# A nanobody against a phage tail protein: a tour of the interface, mutation by mutation

Our target was a phage tail protein, possibly only one domain of it. Proteins of this kind help build the tail through which many bacterial viruses reach their hosts.

Target sequence: MTIQLGTTLRNALLDQIETTAGTAPKVQIRSGAQPANCAAADSGTLLAEITLDADWASAASAGVKTFTGLPKSAVASGTGTAAHYRFKDSAGTVTHMQGTVTATGGGGDMTIDNTSVASGQTVQITSWTITAPGA

The binder was a nanobody, a single antibody domain of 116 residues, numbered here straight along the chain rather than by an antibody scheme.

Starting binder sequence: EVQLVESGGGLVQAGGSLGLSCSASGLTLEILSSGWYRQAPGKQREFVARIHDSGSTIYADTVKGRFTISRDNAKNTVYLQMNSLKPEDTAVYYCSSEDSGGTRYWGQGTLVTVSS

This is the structural model for those sequences.
Amino acid sequence: MTIQLGTTLRNALLDQIETTAGTAPKVQIRSGAQPANCAAADSGTLLAEITLDADWASAASAGVKTFTGLPKSAVASGTGTAAHYRFKDSAGTVTHMQGTVTATGGGGDMTIDNTSVASGQTVQITSWTITAPGA
Amino acid sequence: EVQLVESGGGLVQAGGSLGLSCSASGLTLEILSSGWYRQAPGKQREFVARIHDSGSTIYADTVKGRFTISRDNAKNTVYLQMNSLKPEDTAVYYCSSEDSGGTRYWGQGTLVTVSS
């Protein structure tokens, strides 16, 4: 990448995630590969849907957005192997972000306690960070 | 010692307006975000609004369109303009700020009573 962005701009871009997605956004944990982009229809089996707190993130700092209120959990509605997430507004209608899911320490964009999910089990997001591109 | 002090609470009739302010003193680190929470009697504290140092704002759905958060960096003061008040807005309003070290501070609260 040949374009670089200053820290102030990177922070402002990251903070727009909160303003755009709103409060109490929904995080869907899903099996299989993520769709080609956020506009594409959902793919895979919905394994769990976690609703974040109304106030769910700190101000971006040093080009990094820090999610608060973690760990956050919900009861799984499906069975399968978690592989990606789709981050949606509170109504669940617009996908604002998507990325990979791994178990803690697995290097995914988001980590959960266990990627082997059975219906009725608790699924817990353990870490989630977003670093603005263009550093 | 960091202190947040709220002011501007009081009694107001439904449909009326009220402005709250929160002044910070004793700061040793940069404030990254400031916000307002409220707690009605017998209820848990709920999020109202937050403003980041970037200028981005976030509002709870229950106040969106009626409340406006703003700040004056030169005065280390954050404001909440409350319009079209309803009896359901009656609560103790708390100011909160988060510094660059991750410490969150809370004010003592100011009571807002909205009469029908």

Structures and outcomes alike were computed, not measured, so every effect on binding in this talk is a prediction read from models.

## The site

The nanobody was modelled against a patch of helix, strand and loop. The target's helical residues A12, D15, Q16, E18 and T19 faced the binder's CDR2, while its loop residues T23, A54, D55 and A57 to A60 lay alongside. Three acids, D15, E18 and D55, stood out, with K65 on a nearby strand.

On the binder, R50 formed salt bridges with the target's E18 and D55, and its side chain hydrogen-bonded to the backbone of A57. H52 packed against D15 and A59 and hydrogen-bonded to E18. S54 touched A12, S56 hydrogen-bonded to Q16, and I58 lay against E18. The backbone of T57 hydrogen-bonded to T19. From the framework, Y37 hydrogen-bonded to D55 and F47 packed against T23, A54 and D55. In CDR3, E98 met S58 and R104 paired with D55. D53 sat near D15, acid beside acid.

This starting design was our first baseline.

## I58Y

The I58Y variant's affinity probably sank below the baseline. In CDR2, I58 had rested against the target's E18; Y58 kept that contact and added T23. More contact did not mean a better prediction here. Perhaps the bulkier, polar-tipped ring suited the spot less well than a compact aliphatic chain. The baseline kept I58.

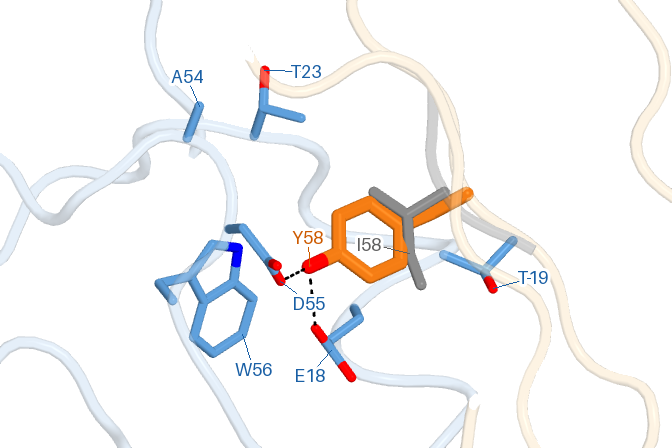
Close-up of I58Y, with the old side chain in gray, the new one in orange and target residues, including E18, T23 and D55, in blue. Here and below, any dashes link polar atoms that lie close in one sampled model; a bond that most other predictions lack is treated as absent in the text.

## I58L

I58L was worth a look, because it was predicted to leave binding about where it was. L58 still packed against the target's E18 and also reached G22 and T23. Leucine is as greasy as isoleucine and much the same size, which may be why the exchange cost so little. With no clear gain, the baseline stayed unchanged.

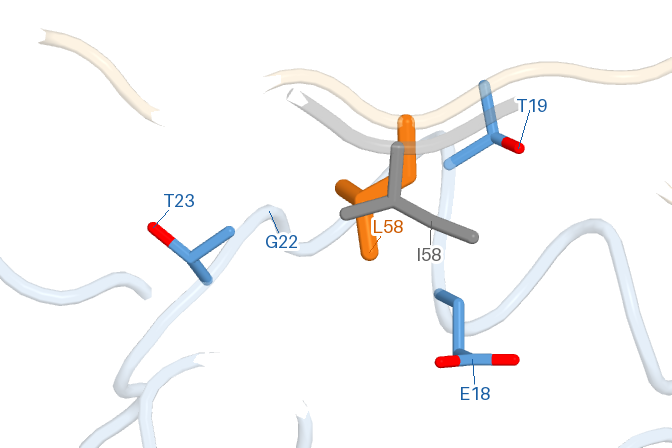
Close-up of I58L beside target residues E18, T19, G22 and T23.

## I58F

Under the I58F variant, interaction with the target was predicted to be strongly disfavoured. The model never settled on a trustworthy placement, so we had no new contacts to set against I58's packing on E18. The aromatic ring may simply have been too bulky for this spot. I58 stayed in the baseline.

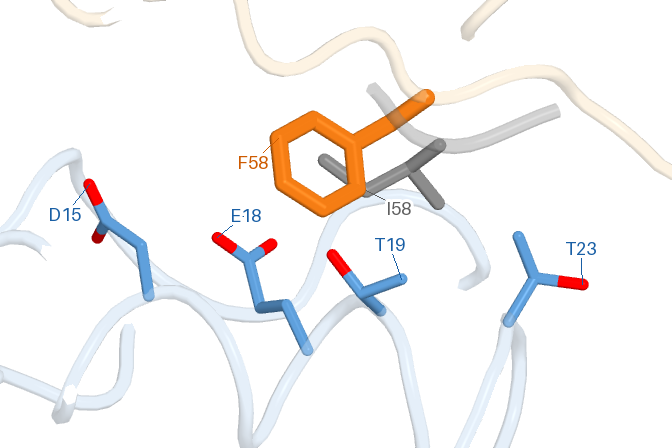
Close-up of I58F, with target residues D15, E18, T19 and T23 drawn.

## S54Y

S54Y, within the binding region of the binder, was predicted to disfavor binding to the target. S54, in CDR2, had packed lightly on the target's A12. Y54 kept that contact and gained both packing and a hydrogen bond with D15. Elsewhere, H52 lost its packing on A59, and T57 lost its backbone hydrogen bond to T19. The larger side chain may have disturbed its neighbours more than its new contacts repaid. The baseline kept S54.

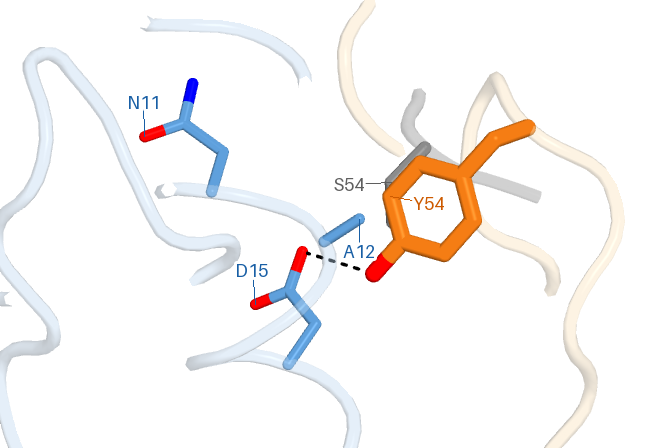
Close-up of S54Y, with target residues N11, A12 and D15 drawn.

## H52R

The H52R variant's affinity probably sank below the baseline. On paper, R52 looked well supplied: salt bridges with the target's D15 and E18, plus a hydrogen bond to T19. But it gave up H52's packing on A59, S54 lost its contact with A12, and T57 again lost its backbone hydrogen bond to T19. R52 also sat near K65, and that meeting of like charges may have been part of the cost. H52 stayed.

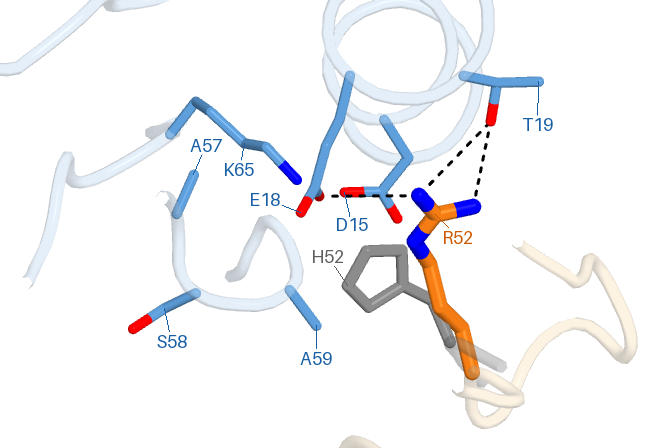
Close-up of H52R, with target residues including D15, E18, A59 and K65 drawn.

## R50G

R50G was worth a look, because it was predicted to impair binding badly. R50 had held salt bridges with the target's E18 and D55 and a hydrogen bond to the backbone of A57. Glycine has no side chain to make any of these, which probably explains much of the drop. The variant had no reliable pose, so its remaining contacts could not be read. The baseline kept R50.

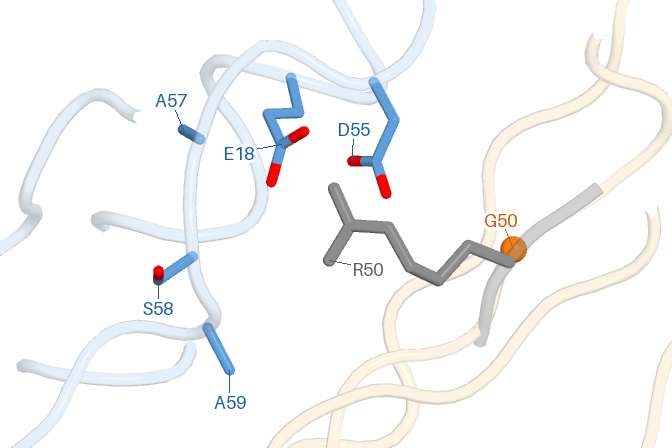
Close-up of R50G, with target residues E18, D55, A57, S58 and A59 drawn.

## L32K

Under the L32K variant, interaction with the target was predicted to be favoured. In CDR1, L32 had only grazed the target's A59 and S61; K32 grazed the same two and A60. Meanwhile R50 lost its salt bridge with E18, keeping the one with D55. These contacts don't explain the gain. A general pull between the new positive charge and the target's acidic patch is one possibility. L32K was carried forward, and the baseline now had K32.

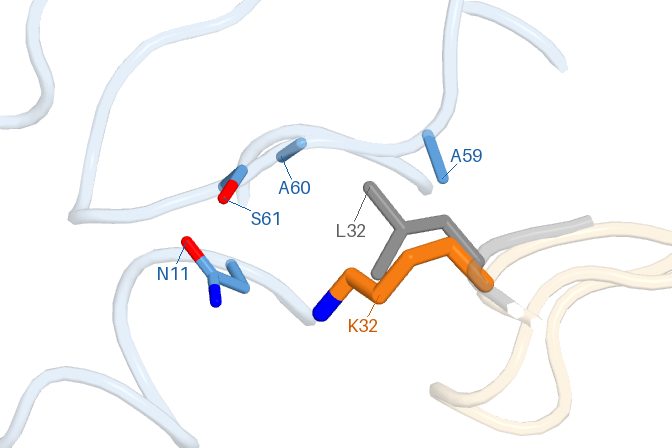
Close-up of L32K, with target residues N11, A59, A60 and S61 drawn.

## S54R

S54R, within the binding region of the binder, was predicted to disfavor binding strongly. In the new baseline, S54 packed on the target's A12 and D15 and hydrogen-bonded to D15. R54 lost all of that and packed on T8 instead, although R50 regained its salt bridge with E18. Arginine's length may have carried it past the contacts that the small serine could make. S54 stayed.

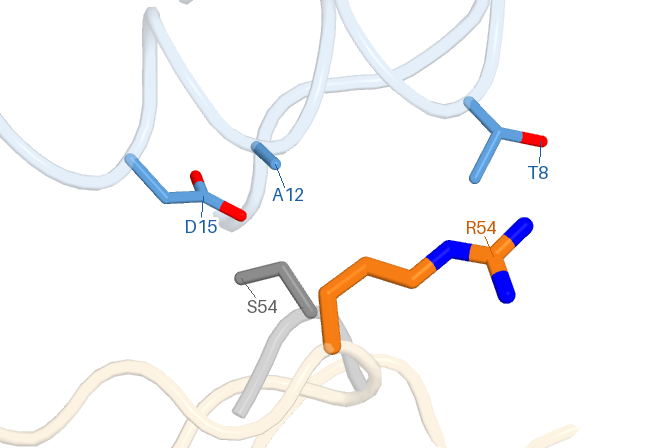
Close-up of S54R, with target residues T8, A12 and D15 drawn.

## R50W

The R50W variant's affinity probably sank below the baseline. R50 now packed on the target's D55, formed a salt bridge with it, and hydrogen-bonded to the backbone of A57. W50 merely brushed D55. Tryptophan is large but carries no charge, so it could not replace the salt bridge with an acid. R50 stayed.

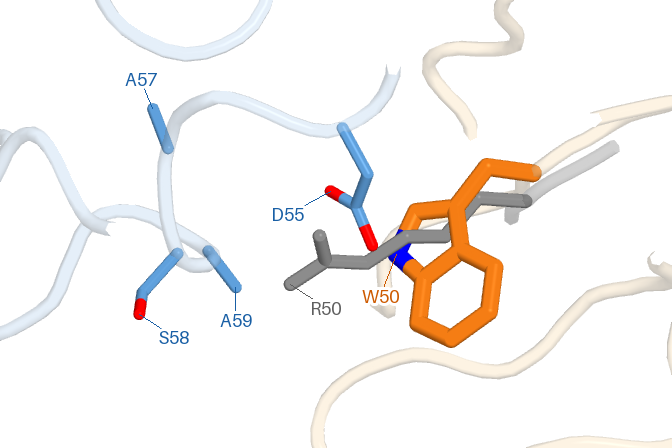
Close-up of R50W, with target residues D55, A57, S58 and A59 drawn.

## K32E

K32E was worth a look, because it was predicted to impair binding. E32 gained a hydrogen bond to the target's S61, where K32 had made only glancing contacts with A59, A60 and S61. R50, in turn, lost its packing on D55. Reversing the charge near an acidic patch may have cost more than one hydrogen bond returned. K32 remained in the baseline.

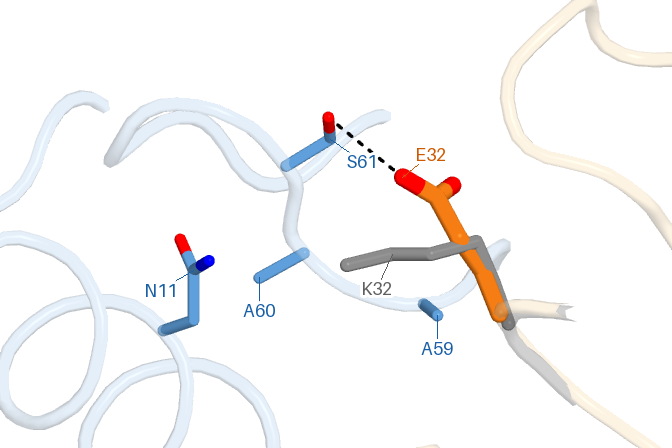
Close-up of K32E, with target residues N11, A59, A60 and S61 drawn.

## R50Y

Under the R50Y variant, interaction with the target was predicted to be strongly disfavoured. Tyrosine can hydrogen-bond, but it lacks the positive charge that R50 used against the target's D55, and that is the likeliest reason for the loss. No dependable pose emerged, so we could not say what Y50 touched. The baseline held on to R50.

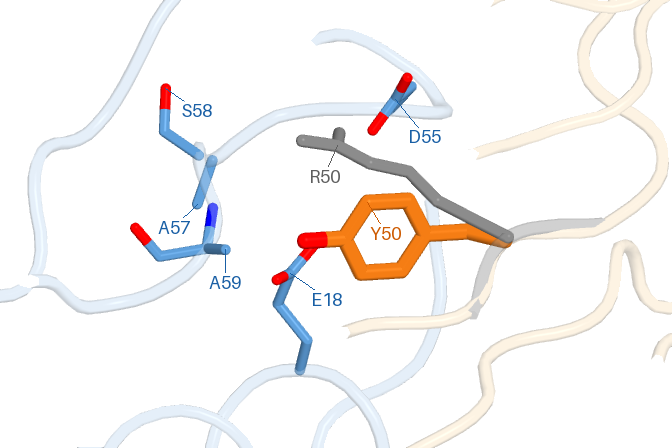
Close-up of R50Y, laid onto the earlier design's pose, with target residues including E18, D55 and A57 drawn.

## G102R

G102R, within the binding region of the binder, was predicted to favor binding to the target. G102, in CDR3, had made no steady contact with the target. R102 packed on the strand residue T66 and hydrogen-bonded to it. A long, polar side chain probably let the loop use a surface that glycine left empty. G102R joined L32K in the baseline.

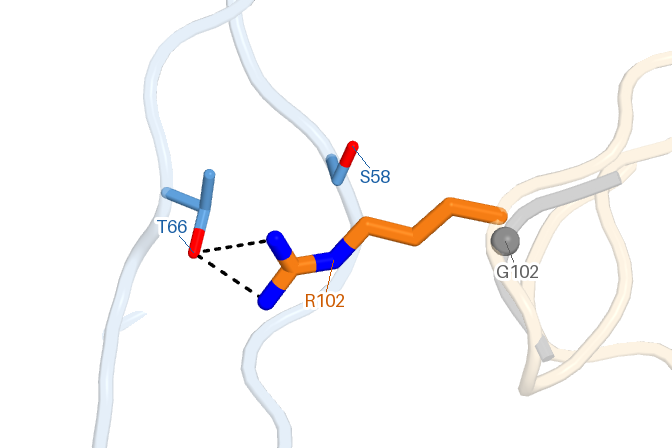
Close-up of G102R, with target residues S58 and T66 drawn.

## Y59K

The Y59K variant's affinity probably stayed level with the baseline. Y59, near the end of CDR2, had only skimmed the target's T23, and K59 did the same. With so little contact at stake, even a change from an aromatic ring to a charged chain apparently mattered little. Y59 was kept.

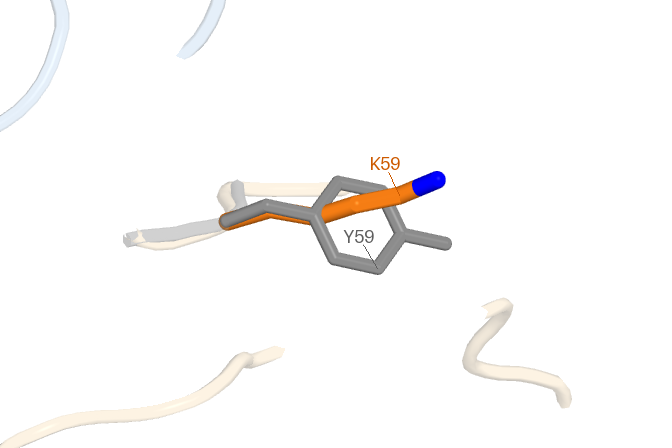
Close-up of Y59K, where no target residue is close enough to be drawn.

## S56K

S56K was worth a look, because it was predicted to improve binding to the target. S56, in CDR2, had packed on the target's D15 and hydrogen-bonded to Q16. K56 kept both contacts and added packing on A12 and Q16. The longer chain covered more of the helix, which may account for the gain. S56K was carried forward beside L32K and G102R.

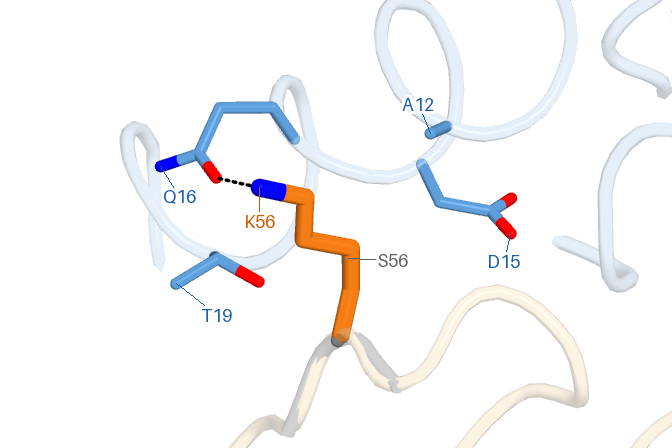
Close-up of S56K, with target residues A12, D15, Q16 and T19 drawn.

## I58L, on the updated baseline

Under the I58L variant, interaction with the target was predicted to be essentially unaffected. This time L58 packed on the target's G22 and T23 but gave up I58's contact with E18. The similar size and greasiness of the two side chains may again explain the near tie. I58 stayed.

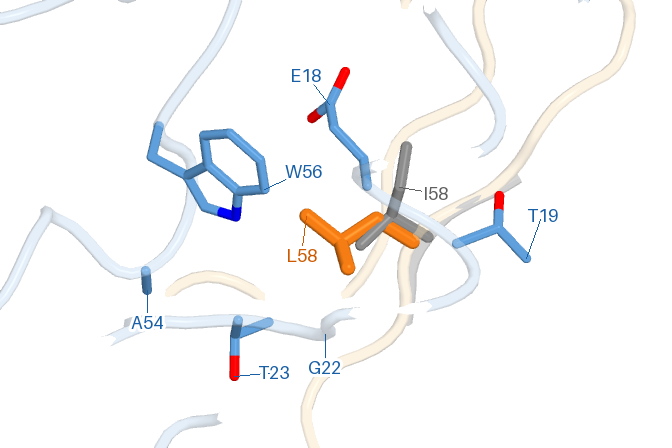
Close-up of I58L on the later baseline, with target residues including E18, G22, T23 and W56 drawn.

## Y59F

Y59F, within the binding region of the binder, was predicted to have a neutral influence on binding. F59 skimmed the target's T23 just as Y59 had. Removing the hydroxyl probably mattered little because the side chain was hardly engaged. The baseline kept Y59.

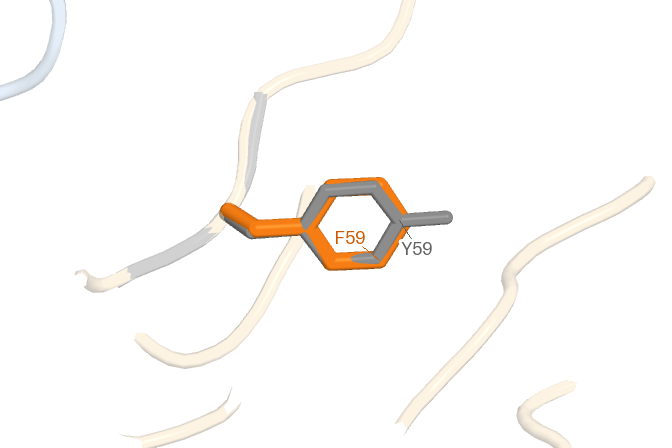
Close-up of Y59F, where no target residue is close enough to be drawn.

## R104N

The R104N variant's affinity probably stayed level with the baseline. R104, in CDR3, had formed a salt bridge with the target's D55; N104 made no steady contact, and R50 lost its hydrogen bond to the backbone of A57. Perhaps R50's own salt bridge with D55 made the second one dispensable. R104 stayed.

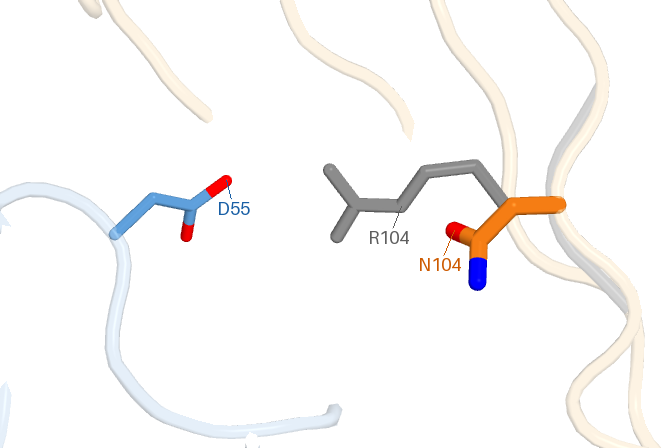
Close-up of R104N, with target residue D55 drawn.

## The final design

The best design was therefore the start plus L32K, G102R and S56K, predicted to bind far better than the starting nanobody.

Final binder sequence: EVQLVESGGGLVQAGGSLGLSCSASGLTLEIKSSGWYRQAPGKQREFVARIHDSGKTIYADTVKGRFTISRDNAKNTVYLQMNSLKPEDTAVYYCSSEDSGRTRYWGQGTLVTVSS

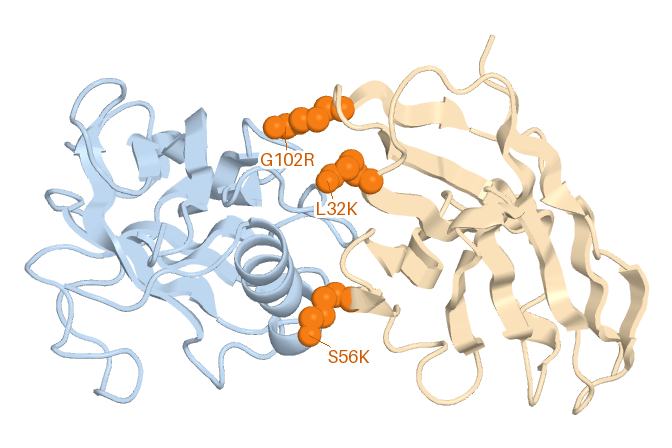
The whole final complex, with the target in pale blue, the binder in pale orange and the side chains changed from the start as orange spheres.

## What this target wants from a binder

The predictions favor arginine at position 50, facing the target's D55. Glycine, tryptophan and tyrosine all fell short there; lysine was never tried. R104 meets the same acid but seemed replaceable, at least by asparagine.

At 58, they favor a compact aliphatic side chain: isoleucine and leucine were near equals, while tyrosine and phenylalanine lost ground. At 54, small, polar serine did better than tyrosine or arginine beside A12 and D15. At 52, histidine did better than arginine, the only alternative tested.

Positive charge helped in some places only. Lysine was favored at 32 over both leucine and glutamate, lysine at 56 over serine, and arginine at 102 over glycine. Yet arginine hurt at 52 and 54, and lysine at 59 changed little. So the predictions favor adding positive charge at the rim of this acidic site, without displacing side chains that already fit. Position 59 looks free to vary.

They also advise against judging a mutation by counting its new contacts: I58Y, S54Y, H52R and K32E all gained some and still ranked lower. Y37, F47, D53, T57 and E98 were never varied, so their importance remains an open question.